# Tuning a nanobody against a Corynebacterium DUF2190 protein

The target is a DUF2190 domain-containing protein from Corynebacterium, possibly just one domain of it. Its site combines strands and loops, with hydrophobic side chains, exposed backbone and a few charges.

Target sequence: MHYTNQAKDLFNPGTDLTAAASAPVAGKTFVTISGAPTRGLFQVATATPGTTALGVAKYDAATGDLVGIARGHRIITVTAGEALPAGTTVQVGTNGQAVALTDGTPVGITMDTAAAGTDCYIALR

Starting nanobody: QVQLQESGGGLVQAGGSLRLSCAASGSISGMLAMTWYRQAPGKQREWVATMSFLDRTNYASSVEGRFTLSRDNAKNTVYLQMNSLKPEDTAVYYCNLWTLYADYWGQGTQVTVSS

Computed backbone of the complex, before any changes:
């Protein structure tokens, strides 16, 4: 099976979760619980800007598809929602992308420098 | 094995200053950030300021321009200089050390700003 828009791990302690997407999700973006479990799987959707996240979608998933979710204490690629220097603490931005922390919940820290719209290695919280 | 000790809290008049310290002891591996949070009675804990492993600092908008982080590089100690204090800064301030492997929290230090 081929996955599209796959995130790359730099450090992975092996703690992925599997969920069902309740709406389309993009790989390399933050996701959160979107509803009660269905058929033994909890539901996820793109995380709301500034809020906490369950983790990062490891690849694209359509509504109803299974999606792998990267959880904290790991380093994985996340789409930068703006230019991010290395060592920047991030929060969830628009479309589940990483943006510099302002008044939201910190969800990670950049391990590399990335231009807006590109992949950024992020240590997840 | 990592222990955090906050100090420097107290009672201060509005407009005054305090300097909080967070000293980490023990073996630290994979350090990513040292962060201050605060919690006022009846409110959720809120993020205040963070210093990353590359010394980048970020501040909540409510404190930016008034609070400053610094670090003693010999030392695993981060300082929060709090100037122009307001009654709404009254809270227990908690230090957090975030590492690749675990989070560590101090016990908190009370800051009370009287009008």
């Amino acid at each position: 099976m081929h996955y599209t828009n796959q995130a790359k791990d730099l450090f992975n302690p092996g703690t992925d979760l599997t969920a069902a997407a309740s709406a389309p999700v993009a790989g390399k973006t933050f996701v959160t619980i979107s509803g009660a479990p269905t058929r033994g799987l909890f539901q996820v959707a793109t995380a709301t800007p500034g809020t906490t996240a369950l983790g990062v979608a490891k690849y694209d998933a359509a509504t109803g598809d299974l999606v792998g979710i990267a959880r904290g204490h790991r380093i994985i690629t996340v789409t930068a929602g703006e230019a991010l220097p290395a060592g920047t603490t991030v929060q969830v931005g628009t479309n589940g992308q990483a943006v510099a922390l302002t008044d939201g919940t910190p969800v990670g820290i950049t391990m590399d420098t990335a231009a807006a719209g590109t992949d950024c290695y992020i240590a997840l919280r | 094995q990592v222990q955090l000790q906050e100090s420097g809290g107290g009672l201060v008049q509005a407009g005054g200053s305090l300097r909080l310290s967070c000293a980490a002891s023990g073996s630290i591996s994979g350090m990513l950030a040292m962060t201050w949070y605060r919690q006022a009675p009846g409110k959720q804990r809120e993020w205040v300021a963070t210093m990353s492993f590359l010394d980048r600092t970020n501040y909540a908008s409510s404190v930016e321009g008034r609070f400053t982080l610094s670090r003693d590089n010999a030392k695993n100690t981060v300082y929060l200089q709090m100037n122009s204090l307001k009654p709404e800064d009254t809270a227990v301030y908690y230090c957090n050390l975030w590492t690749l492997y675990a989070d560590y929290w101090g016990q908190g230090t009370q800051v009370t700003v009287s009008s």

Numbering is sequential along each chain, rather than by an antibody scheme. Every structure here is computed, and every verdict on binding comes from scoring those models, not from measurement. Each trial mutates the best design so far, and mutations are discarded unless described as carried forward.

## Trial 1

In the binder, CDR1 residue L32 packs against target I109, M111 and A123, and CDR2 residue F53 against target G87, I109 and M111. What follows from L to M at position 32 with F to V at position 53?

Prediction: The pair is predicted to be severely damaging. No reliable bound arrangement emerges. Both mutations disturb the covering of one hydrophobic patch, and their effects cannot be separated.

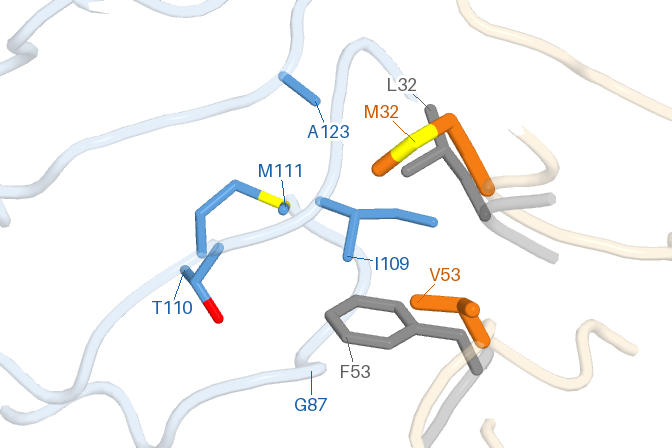
Positions 32 (L to M) and 53 (F to V) near target G87, I109 and M111, with old side chains gray, new ones orange and target residues blue. Here and below, any dashes link polar atoms that lie close in one sampled model; the discussion ignores those that don't recur across predictions.

## Trial 2

Binder T99 and L100, in CDR3, both make backbone hydrogen bonds to target H73, and L100 also contacts target F11 and I75. How do T to A at position 99 and L to F at position 100 fare?

Prediction: They are computed to be favorable and are carried forward. A99 has no lasting contact, but F100 spans target F11, H73, R74, I75 and A123. The broader ring probably fills this surface better, although the alanine may contribute.

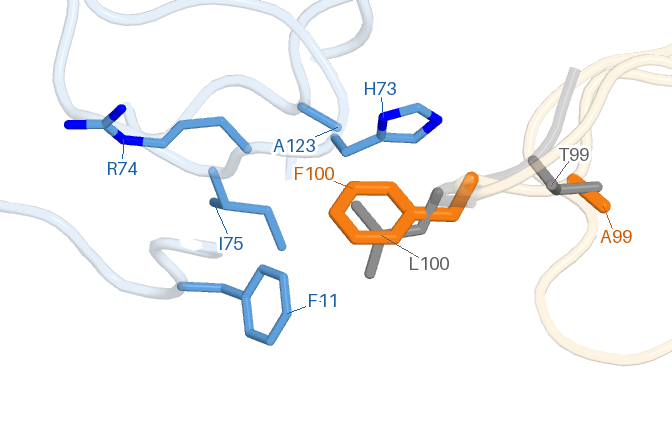
Positions 99 (T to A) and 100 (L to F) with target F11, H73, R74 and I75.

## Trial 3

In CDR2, binder R56 lies against target P85, G87 and T88 and hydrogen-bonds to the A86 backbone. Binder N58 touches target L101 and bonds to its backbone. What about R to Y at position 56 with N to L at position 58?

Prediction: This design is inferior by the score. Y56 rests on target P85, A86 and G87, and L58 on target L101, but both hydrogen bonds disappear. Packing alone apparently cannot replace them.

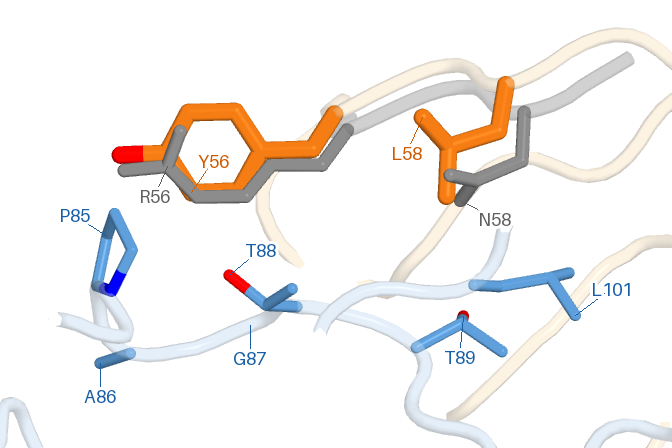
Positions 56 (R to Y) and 58 (N to L) with target P85, A86, G87 and L101.

## Trial 4

Binder L32 now contacts target M111. What does L to A at position 32 do?

Prediction: It is computed to be strongly unfavorable. A32 makes no consistent contact, and binder framework residue W47 loses a hydrogen bond to the target G104 backbone. Binder M31 reaches target M111 instead, yet leucine's bulk seems necessary to seat the loop.

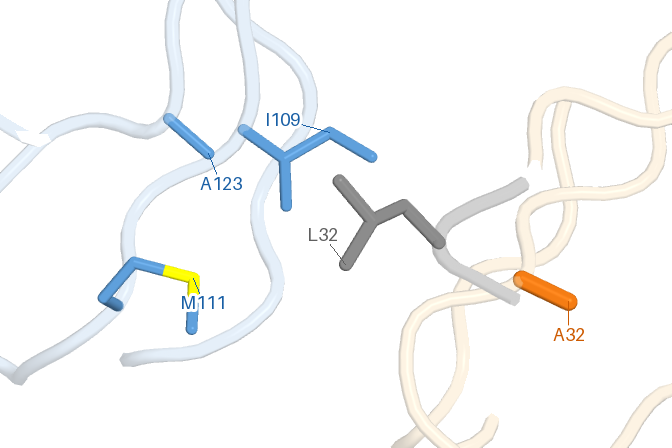
Position 32 (L to A) with target I109, M111 and A123.

## Trial 5

Binder R56 holds the target's P85 to T88 stretch, while N96 in CDR3 hydrogen-bonds to target R125. What happens with R to K at position 56 and N to V at position 96?

Prediction: The combination is predicted to be damaging. The nanobody shifts, leaving K56 only grazing target A100 and V96 without a stable partner. Valine's side chain cannot hydrogen-bond and lysine lacks arginine's broad polar tip, so either could release an anchor.

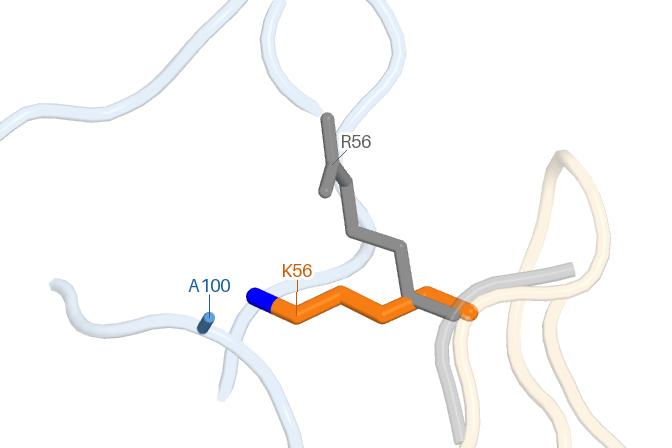
Position 56 (R to K) near target A100, with the old binder laid onto the new pose.

## Trial 6

Binder F100 covers target F11, H73, R74, I75 and A123. How does F to I at position 100 compare?

Prediction: It is computed to be unfavorable. I100 keeps target F11 and I75 and makes a backbone hydrogen bond to H73, much as leucine does. This narrower footprint supports the idea that the site prefers a flat ring.

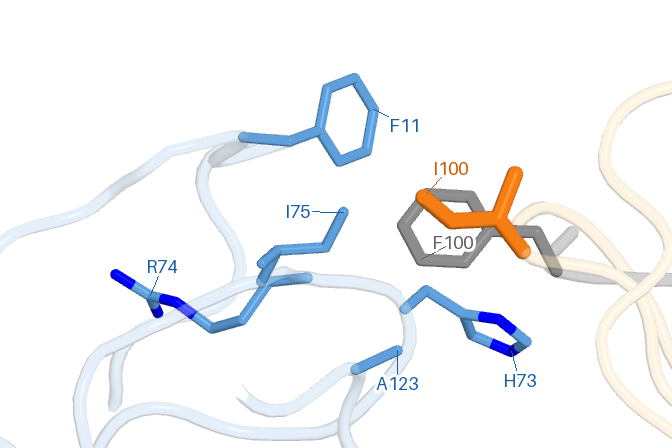
Position 100 (F to I) with target F11, H73, R74, I75 and A123.

## Trial 7

Binder L32 touches target M111, and Y101 in CDR3 leans on target F11 and H73. What comes of L to S at position 32 with Y to E at position 101?

Prediction: The result is far inferior by the score, with no dependable docking. A small residue at position 32 could suffice to explain this, as with alanine, so glutamate's role is unresolved.

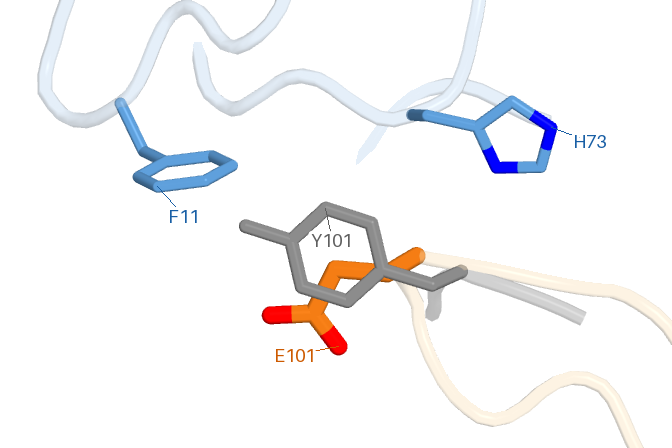
Position 101 (Y to E) with target F11 and H73.

## Trial 8

Starting again from binder Y101 against target F11 and H73, what does Y to R at position 101 do?

Prediction: The mutation is predicted to be advantageous and is carried forward. R101 still packs against target F11, and its backbone hydrogen-bonds to H73. A flexible side chain may let the backbone settle closer. No salt bridge appears to account for the gain.

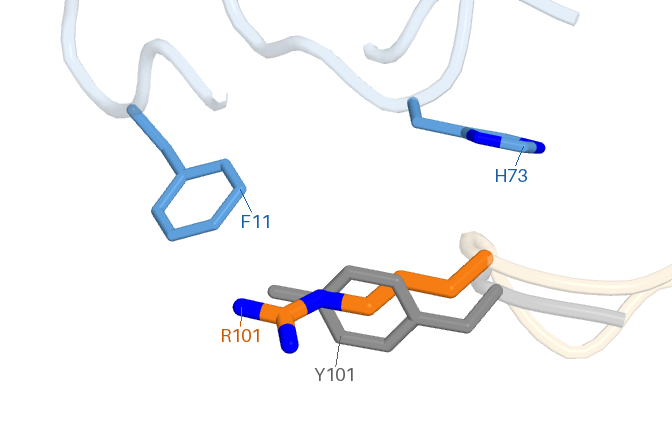
Position 101 (Y to R) with target F11 and H73.

## Trial 9

Binder S52, in CDR2, hydrogen-bonds to the backbone of target G87. What is the effect of S to H at position 52?

Prediction: It is computed to be highly unfavorable, and the complex cannot be modelled with confidence. Histidine's ring is probably too large to make serine's close approach to the backbone.

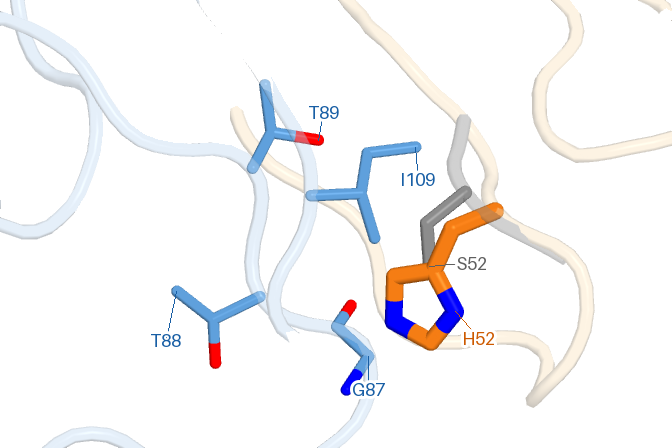
Position 52 (S to H) with target G87, T88, T89 and I109.

## Trial 10

Binder F53 covers target G87, I109 and M111, and binder N96 bonds to target R125. How do F to V at position 53 and N to D at position 96 perform?

Prediction: Together they are predicted to be very damaging. D96 forms a salt bridge with target R125, but V53 retains only target G87. The lost hydrophobic cover may outweigh the new charge pair, though aspartate could carry its own cost.

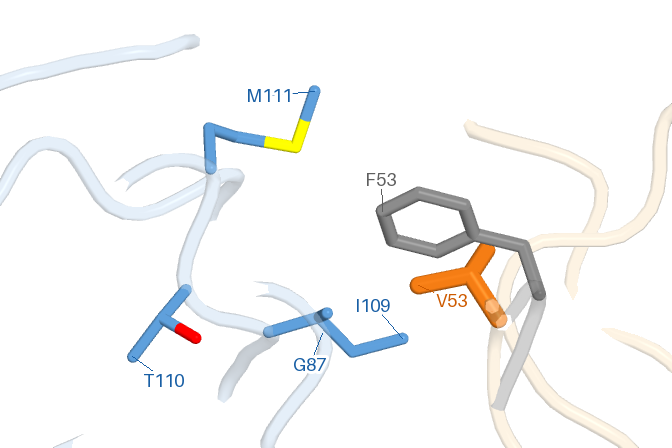
Position 53 (F to V) with target G87, I109 and M111.

## Trial 11

Binder T50, in CDR2, just brushes target T89 and L101, while binder D103 in CDR3 forms a salt bridge with target R125. What about T to L at position 50 with D to Q at position 103?

Prediction: The design is greatly inferior by the score and has no trustworthy pose. Glutamine cannot supply the salt bridge's negative charge, a plausible cause, but leucine may also fit poorly.

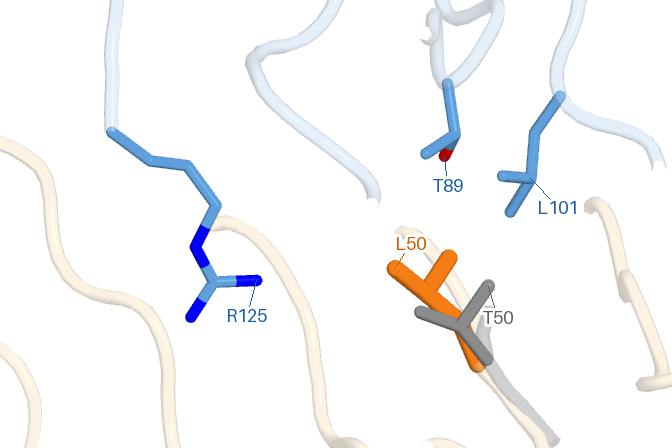
Position 50 (T to L) with target T89, L101 and R125, the variant laid onto the earlier design's pose.

## Trial 12

Binder F100 sits on the patch around target F11 and I75, and binder D103 pairs with target R125. What follows from F to Y at position 100 and D to N at position 103?

Prediction: These modest chemical changes are computed to be strongly unfavorable, leaving the binding mode uncertain. Neutralizing the binder's aspartate is again a suspect, although tyrosine's hydroxyl could also crowd the patch.

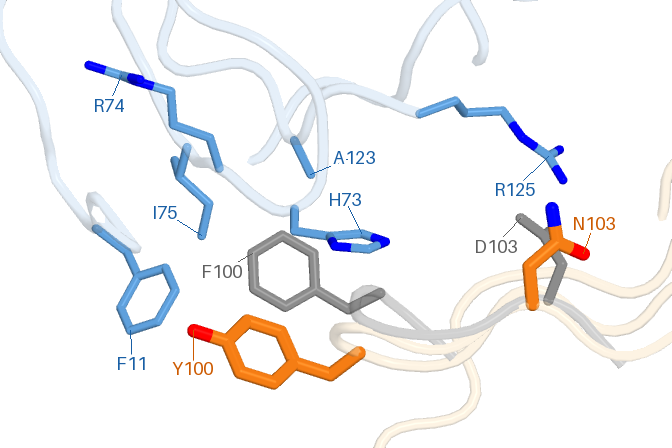
Positions 100 (F to Y) and 103 (D to N) with target F11, I75 and R125, the variant laid onto the earlier design's pose.

## Trial 13

Binder L32 now only skims target I109 and A123, while L54 in CDR2 contacts target A86 and G87. What happens with L to I at both positions 32 and 54?

Prediction: The swaps are predicted to be severely damaging. I32 packs against target I109 and I54 keeps leucine's partners, but binder F53 loses target G87 and I109. Branching nearer the backbone, at either position, may displace that ring.

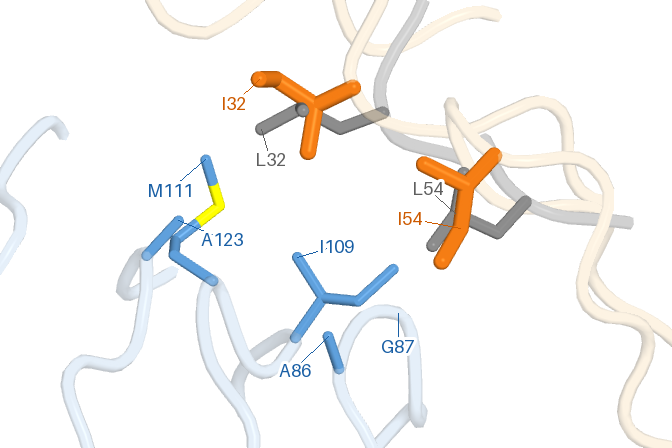
Positions 32 and 54 (both L to I) with target A86, G87 and I109.

## Trial 14

Binder T35, in CDR1, makes only marginal contact with target R125. What does T to N at position 35 do?

Prediction: It is far inferior by the score. N35 remains marginal, while binder W47 loses its contact with target P106 and its bond to the G104 backbone. The effect seems indirect, and the local contacts do not explain it.

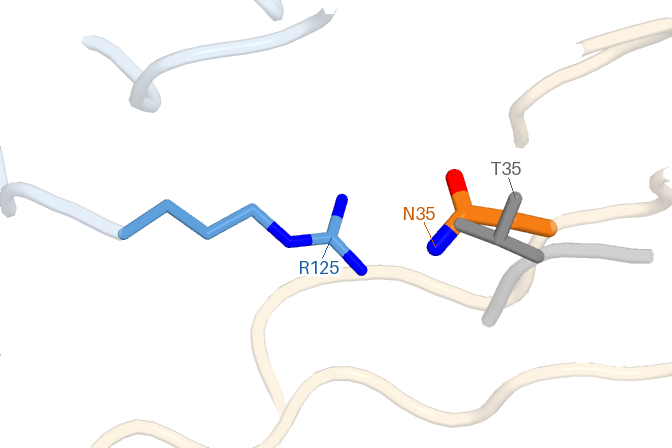
Position 35 (T to N) with target R125.

## Trial 15

Binder M34, in CDR1, has no regular contact with the target. How does M to I at position 34 fare?

Prediction: It is computed to be favorable and is carried forward. I34 also stays off the target, while binder S52 gains target I109 and binder W98 loses target G108. These contacts offer no clear explanation, but internal packing may adjust the loops.

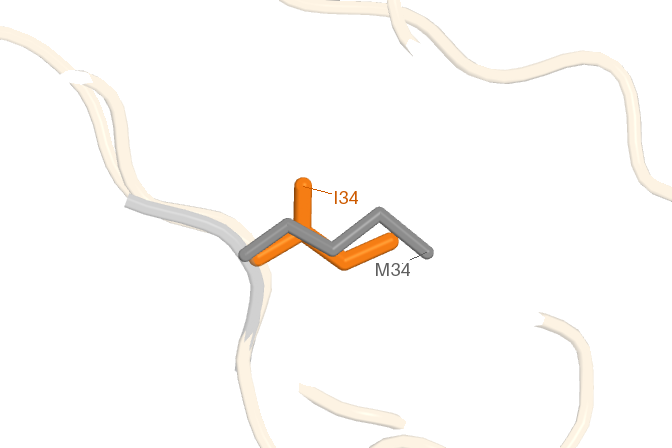
Position 34 (M to I), with no target residue close enough to draw.

## Trial 16

Binder N58 touches target L101 and hydrogen-bonds to its backbone. What about N to R at position 58?

Prediction: It is predicted to be tolerated, with essentially no change, so asparagine stays. R58 preserves both interactions, suggesting that donating a hydrogen bond matters more here than size or charge.

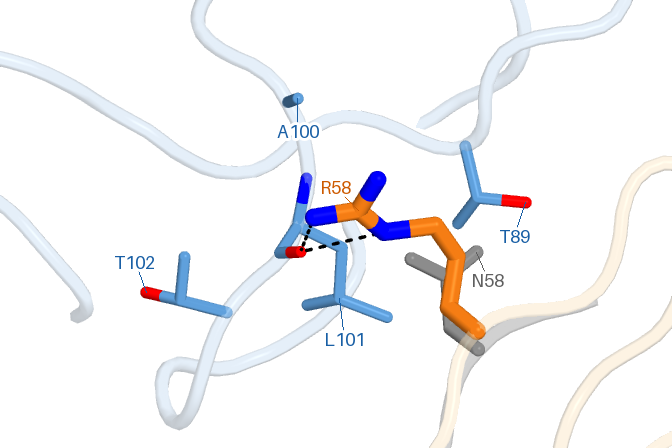
Position 58 (N to R) with target A100, L101 and T102.

## Trial 17

Binder L32 lightly touches target I109 and A123. Binder S52 contacts target G87 and I109 and bonds to the G87 backbone. What comes of L to M at position 32 with S to G at position 52?

Prediction: The pair is computed to be highly unfavorable. M32 packs against target I109 and M111, but G52 hardly reaches the target and the hydrogen bond vanishes. Losing the hydroxyl is a likely cost, though methionine may share responsibility.

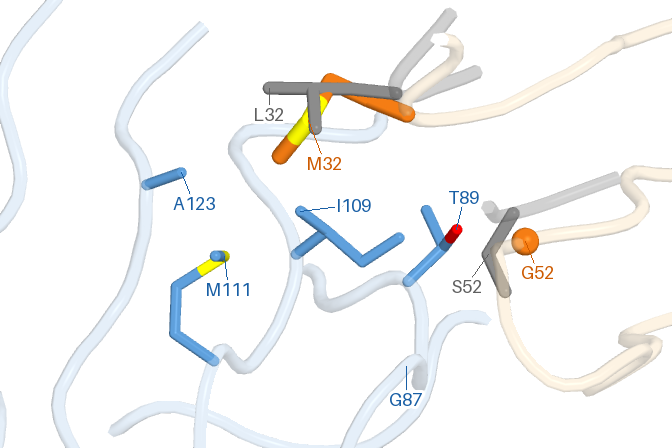
Positions 32 (L to M) and 52 (S to G) with target G87, I109 and M111.

## Trial 18

Binder T50 grazes target T89 and L101, and binder L54 rests on target A86 and G87. How do T to I at position 50 and L to K at position 54 perform?

Prediction: The design is superior by the score, and both mutations are carried forward. I50 packs against target P106, K54 keeps target G87, and binder L32 regains target M111. Isoleucine may add useful hydrophobic contact while retaining threonine's branching, and lysine may suit an exposed edge, but neither is tested alone.

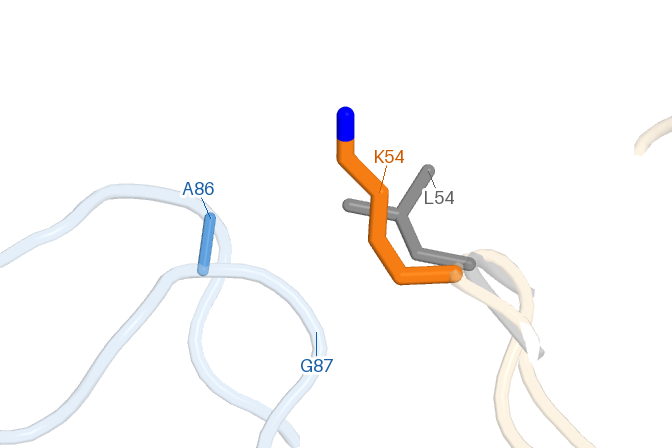
Position 54 (L to K) with target A86 and G87.

## What the target wants

The best design overall comes from trial 18 and carries I34, I50, K54, A99, F100 and R101. It is far superior to the start by the score, with a confidently modelled interface.

Final sequence: QVQLQESGGGLVQAGGSLRLSCAASGSISGMLAITWYRQAPGKQREWVAIMSFKDRTNYASSVEGRFTLSRDNAKNTVYLQMNSLKPEDTAVYYCNLWAFRADYWGQGTQVTVSS

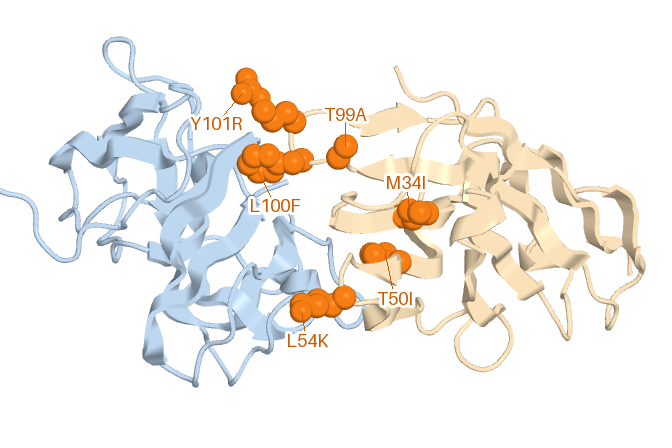
The final complex, with target pale blue, binder pale orange and side chains that differ from the start as orange spheres.

The predictions favor hydrophobic cover from binder L32 and F53 over target I109 and M111, and from F100 across target F11 and I75. Two unmutated binder tryptophans also carry the interface: W47 near target L101 and P106, and W98 along target I109 and A123 to R125.

Around these, the models favor binder hydrogen-bond donors facing the target's backbone: a small serine at 52, arginine at 56, and asparagine or arginine at 58. Binder N96 and negatively charged D103 hold target R125, arginine suits binder position 101, and isoleucine at 34 appears to help indirectly.

The predictions argue against shrinking binder L32, enlarging S52, putting asparagine at 35 or replacing F100 with an aliphatic residue. Losing the binder's F53 ring or D103 charge also looks risky, though that evidence comes only from paired mutations.